# Designing a minibinder against a BrnT family toxin

The starting design is an 85-residue minibinder that lays two helices and a loop against a BrnT family toxin from Gammaproteobacteria. All structures and binding outcomes here come from computation, not experiment.

Target sequence: MQYNYEWDRLKAKLNLSKHGVDFKEACKVFDDPMAITLFDDEESTPEEDRWVTIGQAQGHYYLVVAHTFRNPTEDAVTIRLISARPATKHEIRQYEQG

Starting design: SGEERIAQLAKELLFELAQKIAAFYREAREEDEPKLVELPLPDGGTLTIELDRAKASERLYGAEVIAFRIIRRIISEELEELRRQ

On the binder's first helix, Lys11 forms a salt bridge with target Asp31, Leu14 meets target Thr37, and Phe15, Ala18, Ile21, Ala22 and Tyr25 cover a surface that includes target Phe39, Trp51 and Phe69. The loop pairs Arg53 and Arg59 with target Asp41 and Asp40. The second helix lies across target Pro33, Met34 and Ile36 and reaches the toxin's C-terminal end.

Each variant is made from, and compared with, the best design so far, called the parent sequence. Residues belong to the binder unless marked as the target's.

## 1. Arg72→Glu

Problem: Would the binder bind better or worse after Arg72→Glu, in the second helix?

Solution: Far worse, by prediction. Arg72 rests against target Met34 and hydrogen-bonds to the backbone of target Tyr95 and Gln97. With glutamate, the binder cannot be placed reliably, plausibly because a carboxylate cannot donate those bonds. The parent sequence stays.

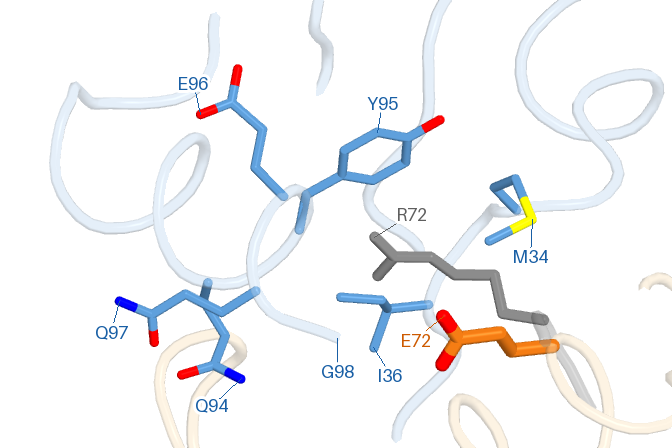
Arg72→Glu, with the old side chain gray, the new one orange, and target residues including Met34, Tyr95 and Gln97 blue. Throughout, dashed lines are the polar contacts of just the one model drawn; the text follows the consensus of the predictions, so the two can differ.

## 2. Ala7→Ile/Tyr61→Asn

Problem: Does Ala7→Ile/Tyr61→Asn give the target a stronger partner than the parent sequence?

Solution: Yes, a stronger partner is predicted, and both edits carry forward. On the first helix, Ala7 has no consistent contact, whereas isoleucine reaches target Asp31. In the loop, Tyr61 gives up packing and a hydrogen bond with target His90, and asparagine only grazes target Gln94. Elsewhere, Lys11 gains packing against target Asp31, and Glu64 a hydrogen bond to the backbone of target Phe39. Neither edit can take sole credit.

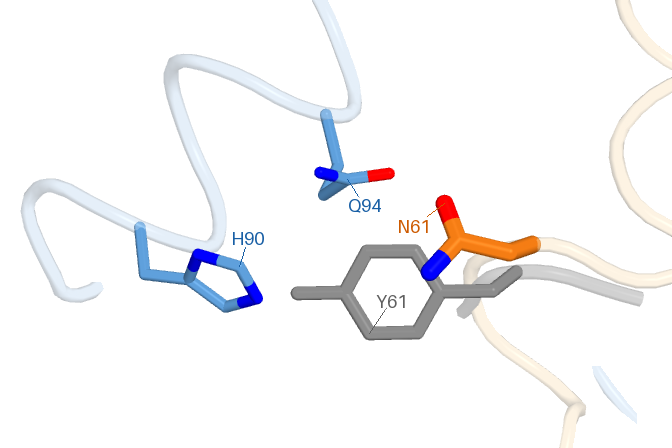
Tyr61→Asn beside target His90 and Gln94.

## 3. Lys11→Val/Tyr25→Leu

Problem: Is Lys11→Val/Tyr25→Leu, along the first helix, likely to harm binding?

Solution: Yes, it is predicted to be very harmful. Lys11 holds target Asp31 by a salt bridge and target Tyr3 by packing and a backbone hydrogen bond, while Tyr25 leans on target Phe39. The variant, lacking both the charge and the ring, finds no dependable binding position. The two losses cannot be separated, and both edits are dropped.

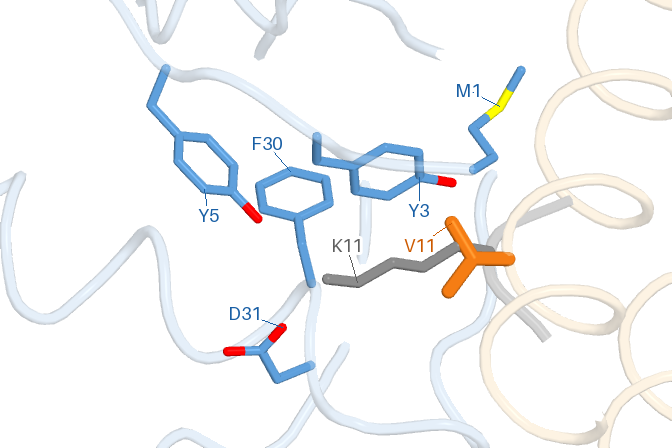
Lys11→Val, overlaid on the parent sequence's pose, near target Tyr3 and Asp31.

## 4. Gln8→Trp/Lys11→Phe

Problem: Would Gln8→Trp/Lys11→Phe strengthen how the binder grips the target?

Solution: No, the modelled grip weakens greatly. Gln8, on the first helix, only brushes target Met1 and Gln2, so Lys11 has more to lose. Phenylalanine cannot pair with the charge of target Asp31, and the bulky rings may crowd the site, but the variant's placement is too uncertain to tell. Neither edit is kept.

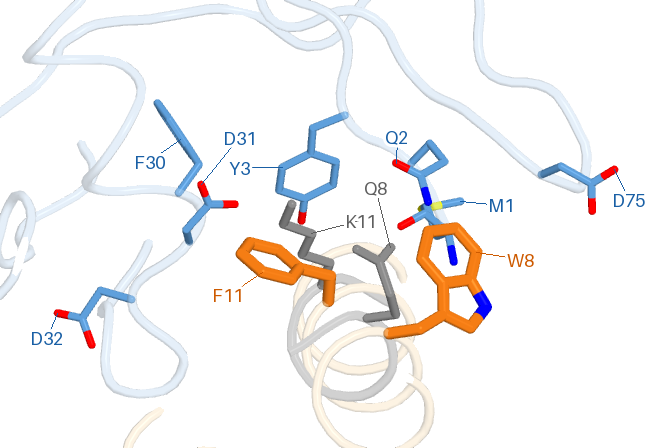
Gln8→Trp/Lys11→Phe, overlaid on the parent sequence's pose, near target Met1, Gln2, Tyr3 and Asp31.

## 5. Ser76→Arg

Problem: What's the binding verdict on Ser76→Arg, in the second helix?

Solution: Favorable: stronger predicted binding. Serine scarcely reaches target Met34, while the longer arginine hydrogen-bonds to the backbone of target Gly98. Its reach and positive charge probably suit this end of the target chain. Lys11 also gains contact with target Met1, although Ile75 leaves target Pro33. Arg76 joins the parent sequence.

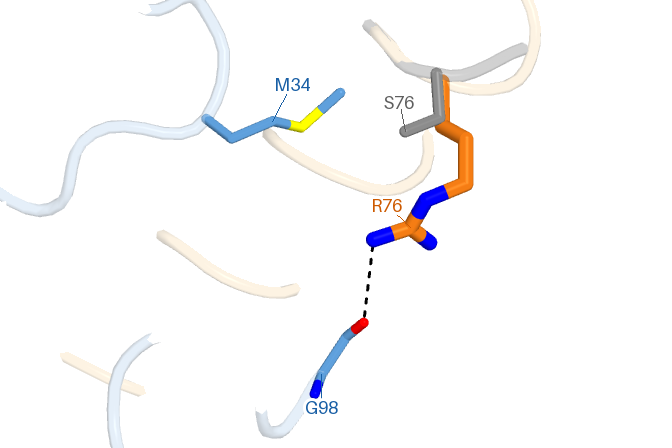
Ser76→Arg with target Met34 and Gly98.

## 6. Tyr25→Asn/Arg72→Glu

Problem: Would binding be better or worse after Tyr25→Asn/Arg72→Glu?

Solution: Much worse, as computed, so the pair is set aside. Asn25 still touches target Phe39. Glu72 keeps contact with target Met34 but loses arginine's backbone hydrogen bonds to target Met34, Tyr95 and Gln97. Arg59's salt bridge to target Asp40 also goes. Variant 1 suggests that the glutamate could explain the drop by itself.

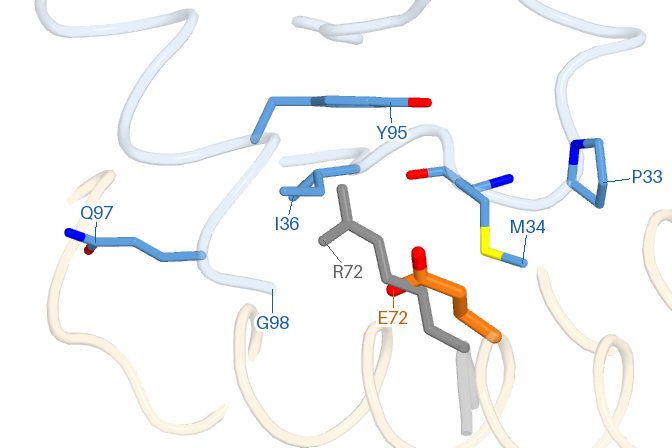
Arg72→Glu among target Met34, Ile36, Tyr95 and Gln97.

## 7. Tyr25→Trp

Problem: Does Tyr25→Trp offer the target a stronger partner?

Solution: No, a weaker one is predicted. Either ring lies against target Phe39, but with tryptophan, Glu64 and Arg69 lose their hydrogen bonds to the backbone of target Phe39 and Gln94, even as Ile75 regains target Pro33. The larger ring may shift how the second helix sits. Tyr25 stays.

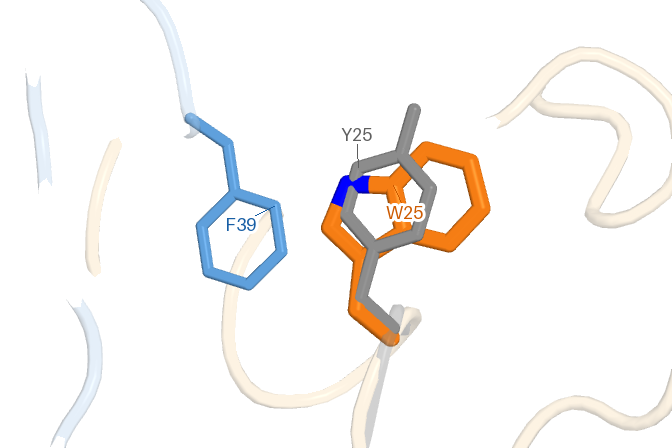
Tyr25→Trp against target Phe39.

## 8. Ala10→Tyr/Arg72→Leu

Problem: Is Ala10→Tyr/Arg72→Leu, with an edit in each helix, likely to be harmful?

Solution: Yes, a large loss of binding is expected. Tyr10 retains alanine's contact with target Pro33 and adds a hydrogen bond to the backbone of target Ala35. Leu72 meets only target Met34, and its nonpolar side chain cannot replace arginine's hydrogen bonds. That loss is the likelier cause, though neither edit is tested alone. The parent sequence is unchanged.

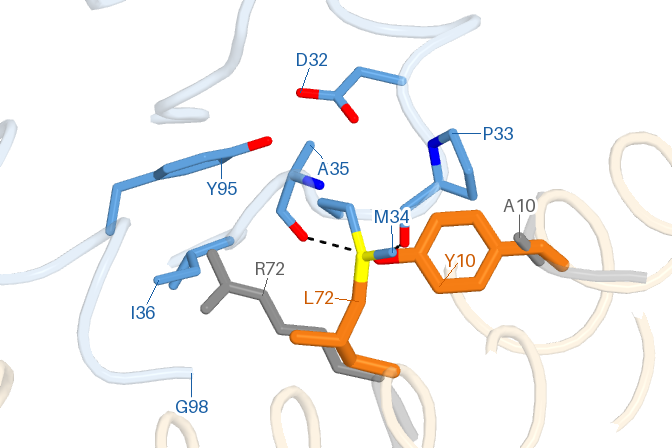
Ala10→Tyr/Arg72→Leu near target Pro33, Met34, Ala35 and Tyr95.

## 9. Ala22→Gly

Problem: Would Ala22→Gly, in the first helix, tighten the binder's grip?

Solution: No, predicted binding stays roughly where it is. Alanine's methyl group sits against target Trp51, while glycine only skims target Phe39, Asp49 and Trp51. The methyl seems dispensable, perhaps because Ala18 and Ile21 also cover that ring. The parent sequence keeps alanine.

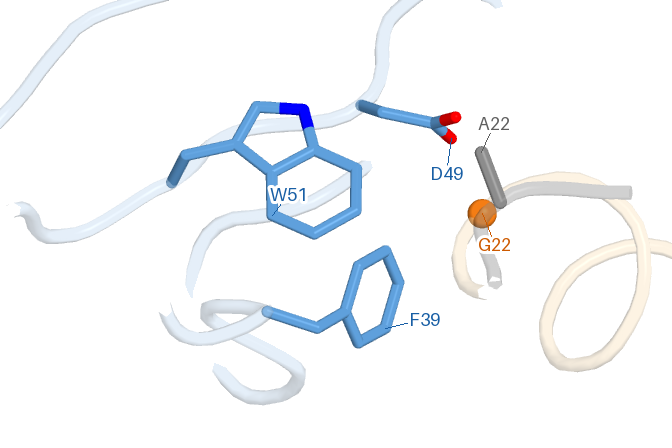
Ala22→Gly facing target Phe39, Asp49 and Trp51.

## 10. Glu64→Gln

Problem: What's the verdict on Glu64→Gln, in the second helix?

Solution: Indifferent: no real change in computed binding. Glutamine preserves the hydrogen bond to the backbone of target Phe39 and adds contact with target Leu38. Both side chains can accept a hydrogen bond, so the negative charge appears unnecessary. Glu64 remains.

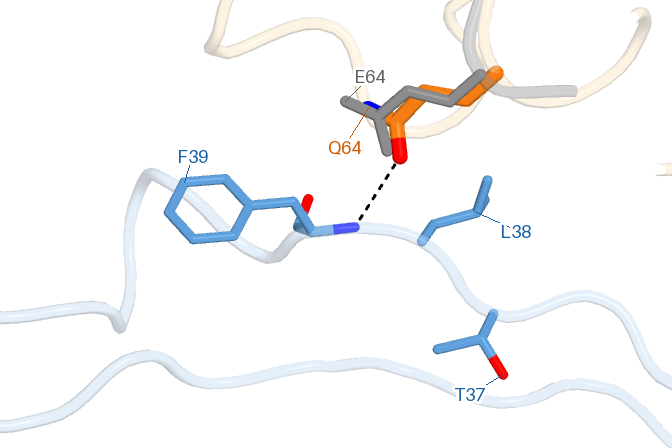
Glu64→Gln alongside target Thr37, Leu38 and Phe39.

## 11. Glu50→Pro/Arg72→Glu

Problem: Would the binder fare better or worse with Glu50→Pro/Arg72→Glu?

Solution: Far worse in predicted binding, and neither edit is adopted. Position 50, on the second strand, makes no lasting target contact either way, although proline could disturb the strand. Glu72 again forfeits arginine's hydrogen bonds, and Ala10 and Lys11 lose packing against the target. The result matches the other variants carrying Glu72, leaving proline's effect unknown.

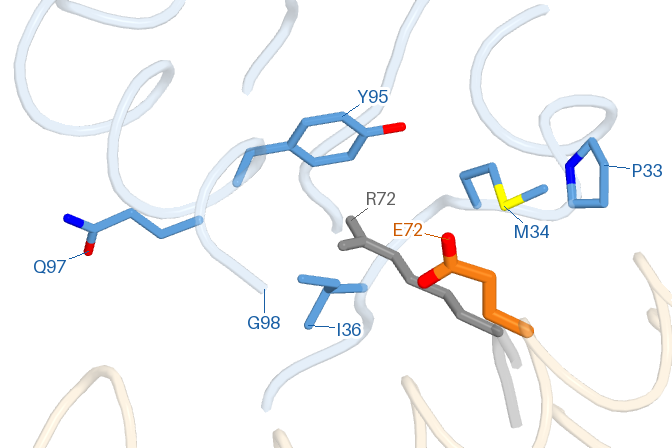
Arg72→Glu near target Pro33, Met34, Tyr95 and Gln97.

## 12. Arg76→Met

Problem: Does Arg76→Met make a stronger partner than the parent sequence?

Solution: No, a weaker one, as modelled. Methionine settles against target Met34, but the hydrogen bond to target Gly98 disappears. Nonpolar contact apparently fails to repay the lost polar one, so Arg76 stays.

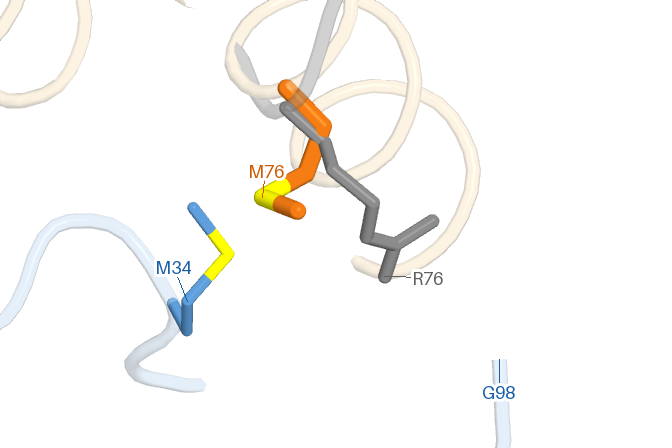
Arg76→Met beside target Met34 and Gly98.

## 13. Lys11→Trp/Arg72→Trp

Problem: Is Lys11→Trp/Arg72→Trp likely to hurt binding?

Solution: Yes, severely, according to the prediction. Large neutral rings replace both the lysine paired with target Asp31 and the arginine bonded to target Met34, Tyr95 and Gln97. No trustworthy arrangement of the complex emerges, possibly because each helix loses a polar anchor. Both edits are discarded.

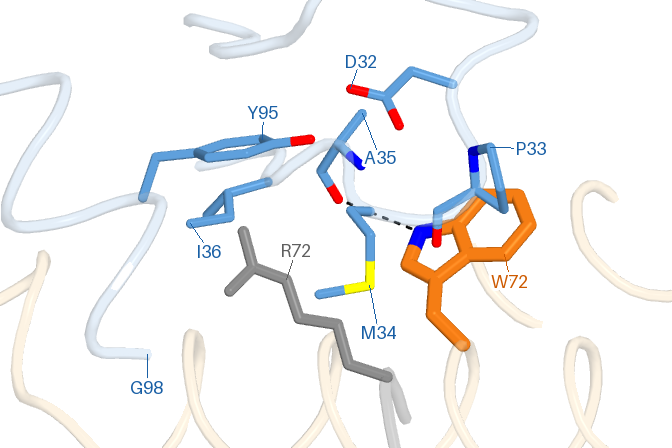
Arg72→Trp with target Met34, Ile36 and Tyr95.

## 14. Arg76→Trp

Problem: Would Arg76→Trp strengthen the binder's hold?

Solution: No, the predicted hold weakens sharply. Like methionine, tryptophan trades the hydrogen bond to target Gly98 for contact with target Met34. In addition, Ile75 loses target Met34 and Glu64 its bond to target Phe39, suggesting that the rigid ring displaces the second helix. Arginine is retained.

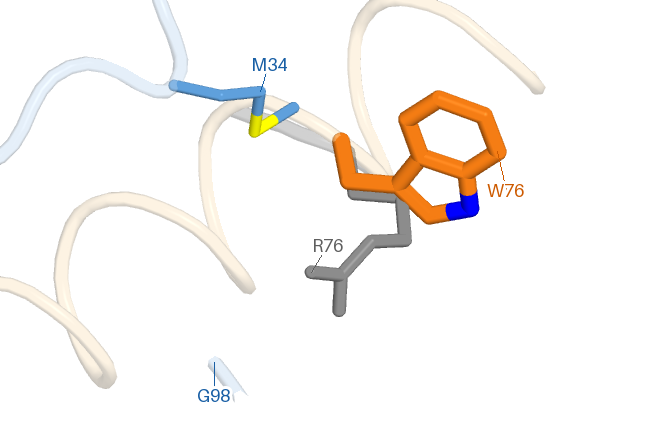
Arg76→Trp next to target Met34 and Gly98.

## 15. Leu14→Thr

Problem: What's the binding verdict on Leu14→Thr, in the first helix?

Solution: Favorable: much stronger predicted binding, and Thr14 enters the parent sequence. Both residues rest on target Thr37. Glu64 gains packing with target Leu38 and Ile75 with target Pro33, while Lys11 loses packing with target Asp31 and Arg69 its hydrogen bond to target Gln94. The smaller side chain may let the helices seat better, but these contacts do not explain so large a gain.

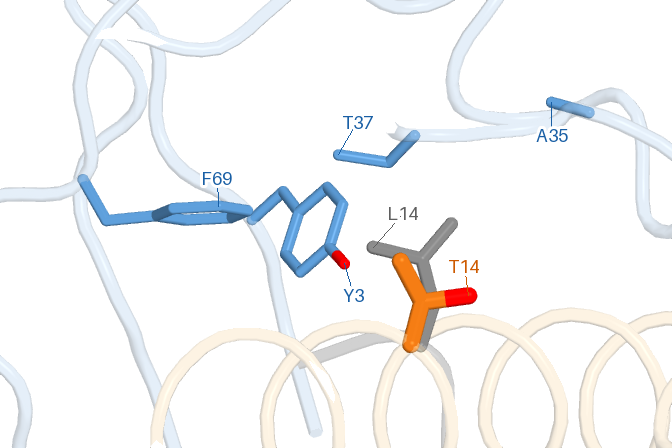
Leu14→Thr among target Tyr3, Ala35, Thr37 and Phe69.

## 16. Leu60→His

Problem: Would the binder bind better or worse after Leu60→His, in the loop?

Solution: Neither, binding is expected to be similar. Leucine touches target Leu38, Glu91 and Gln94, whereas histidine concentrates on target Gln94 and hydrogen-bonds to it. Arg72 gains contact with target Gly98, but Arg59 loses its salt bridge to target Asp40. The gains and losses seem to cancel, and Leu60 stays.

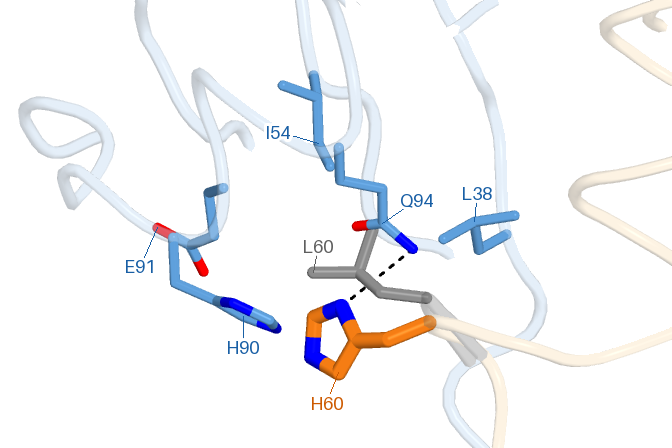
Leu60→His near target Leu38, Glu91 and Gln94.

## 17. Ile7→His

Problem: Does Ile7→His give the target a stronger partner?

Solution: No, a weaker one is computed. Isoleucine spans target Asp31 and Pro33, while histidine reaches only the proline, and Glu64 loses contact with target Leu38. A branched aliphatic side chain probably fits this patch better than a flat, polar ring. Ile7 is kept.

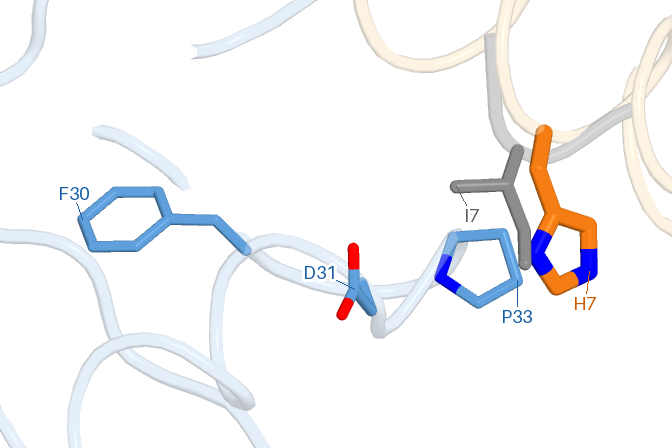
Ile7→His with target Phe30, Asp31 and Pro33.

## What this target wants from a binder

The best design overall is variant 15, which carries Ala7→Ile/Leu14→Thr/Tyr61→Asn/Ser76→Arg and is predicted to bind far better than the start, with a confidently modelled interface.

Final design: SGEERIIQLAKELTFELAQKIAAFYREAREEDEPKLVELPLPDGGTLTIELDRAKASERLNGAEVIAFRIIRRIIREELEELRRQ

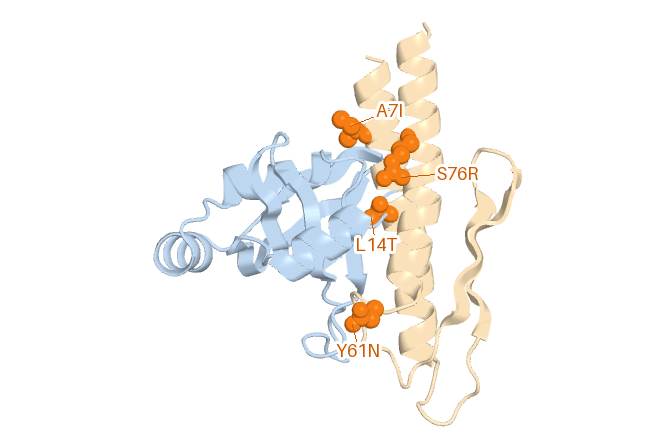
The final complex, with the target pale blue, the binder pale orange, and side chains that differ from the start as orange spheres.

On the second helix, the predictions favor long, positive hydrogen-bond donors: Arg72 for the backbone of target Met34 and Tyr95, and Arg76 for that of target Gly98. Nonpolar contact with target Met34 appears to be no substitute at either position.

On the first helix, they favor threonine over leucine at 14, facing target Thr37, and isoleucine over histidine at 7. Lys11 looks worth preserving opposite target Asp31, although it is only ever replaced alongside another edit. Phe15, Ile21 and Phe68 supply hydrophobic packing, and Arg53 and Arg59 salt bridges, but their importance is untested.

Glycine at 22, histidine at 60 and glutamine at 64 are each tolerated. The predictions weigh against replacing Arg72, most clearly with glutamate, against methionine at 76, and against tryptophan at 25 or 76, where added bulk comes with lost hydrogen bonds elsewhere in the interface.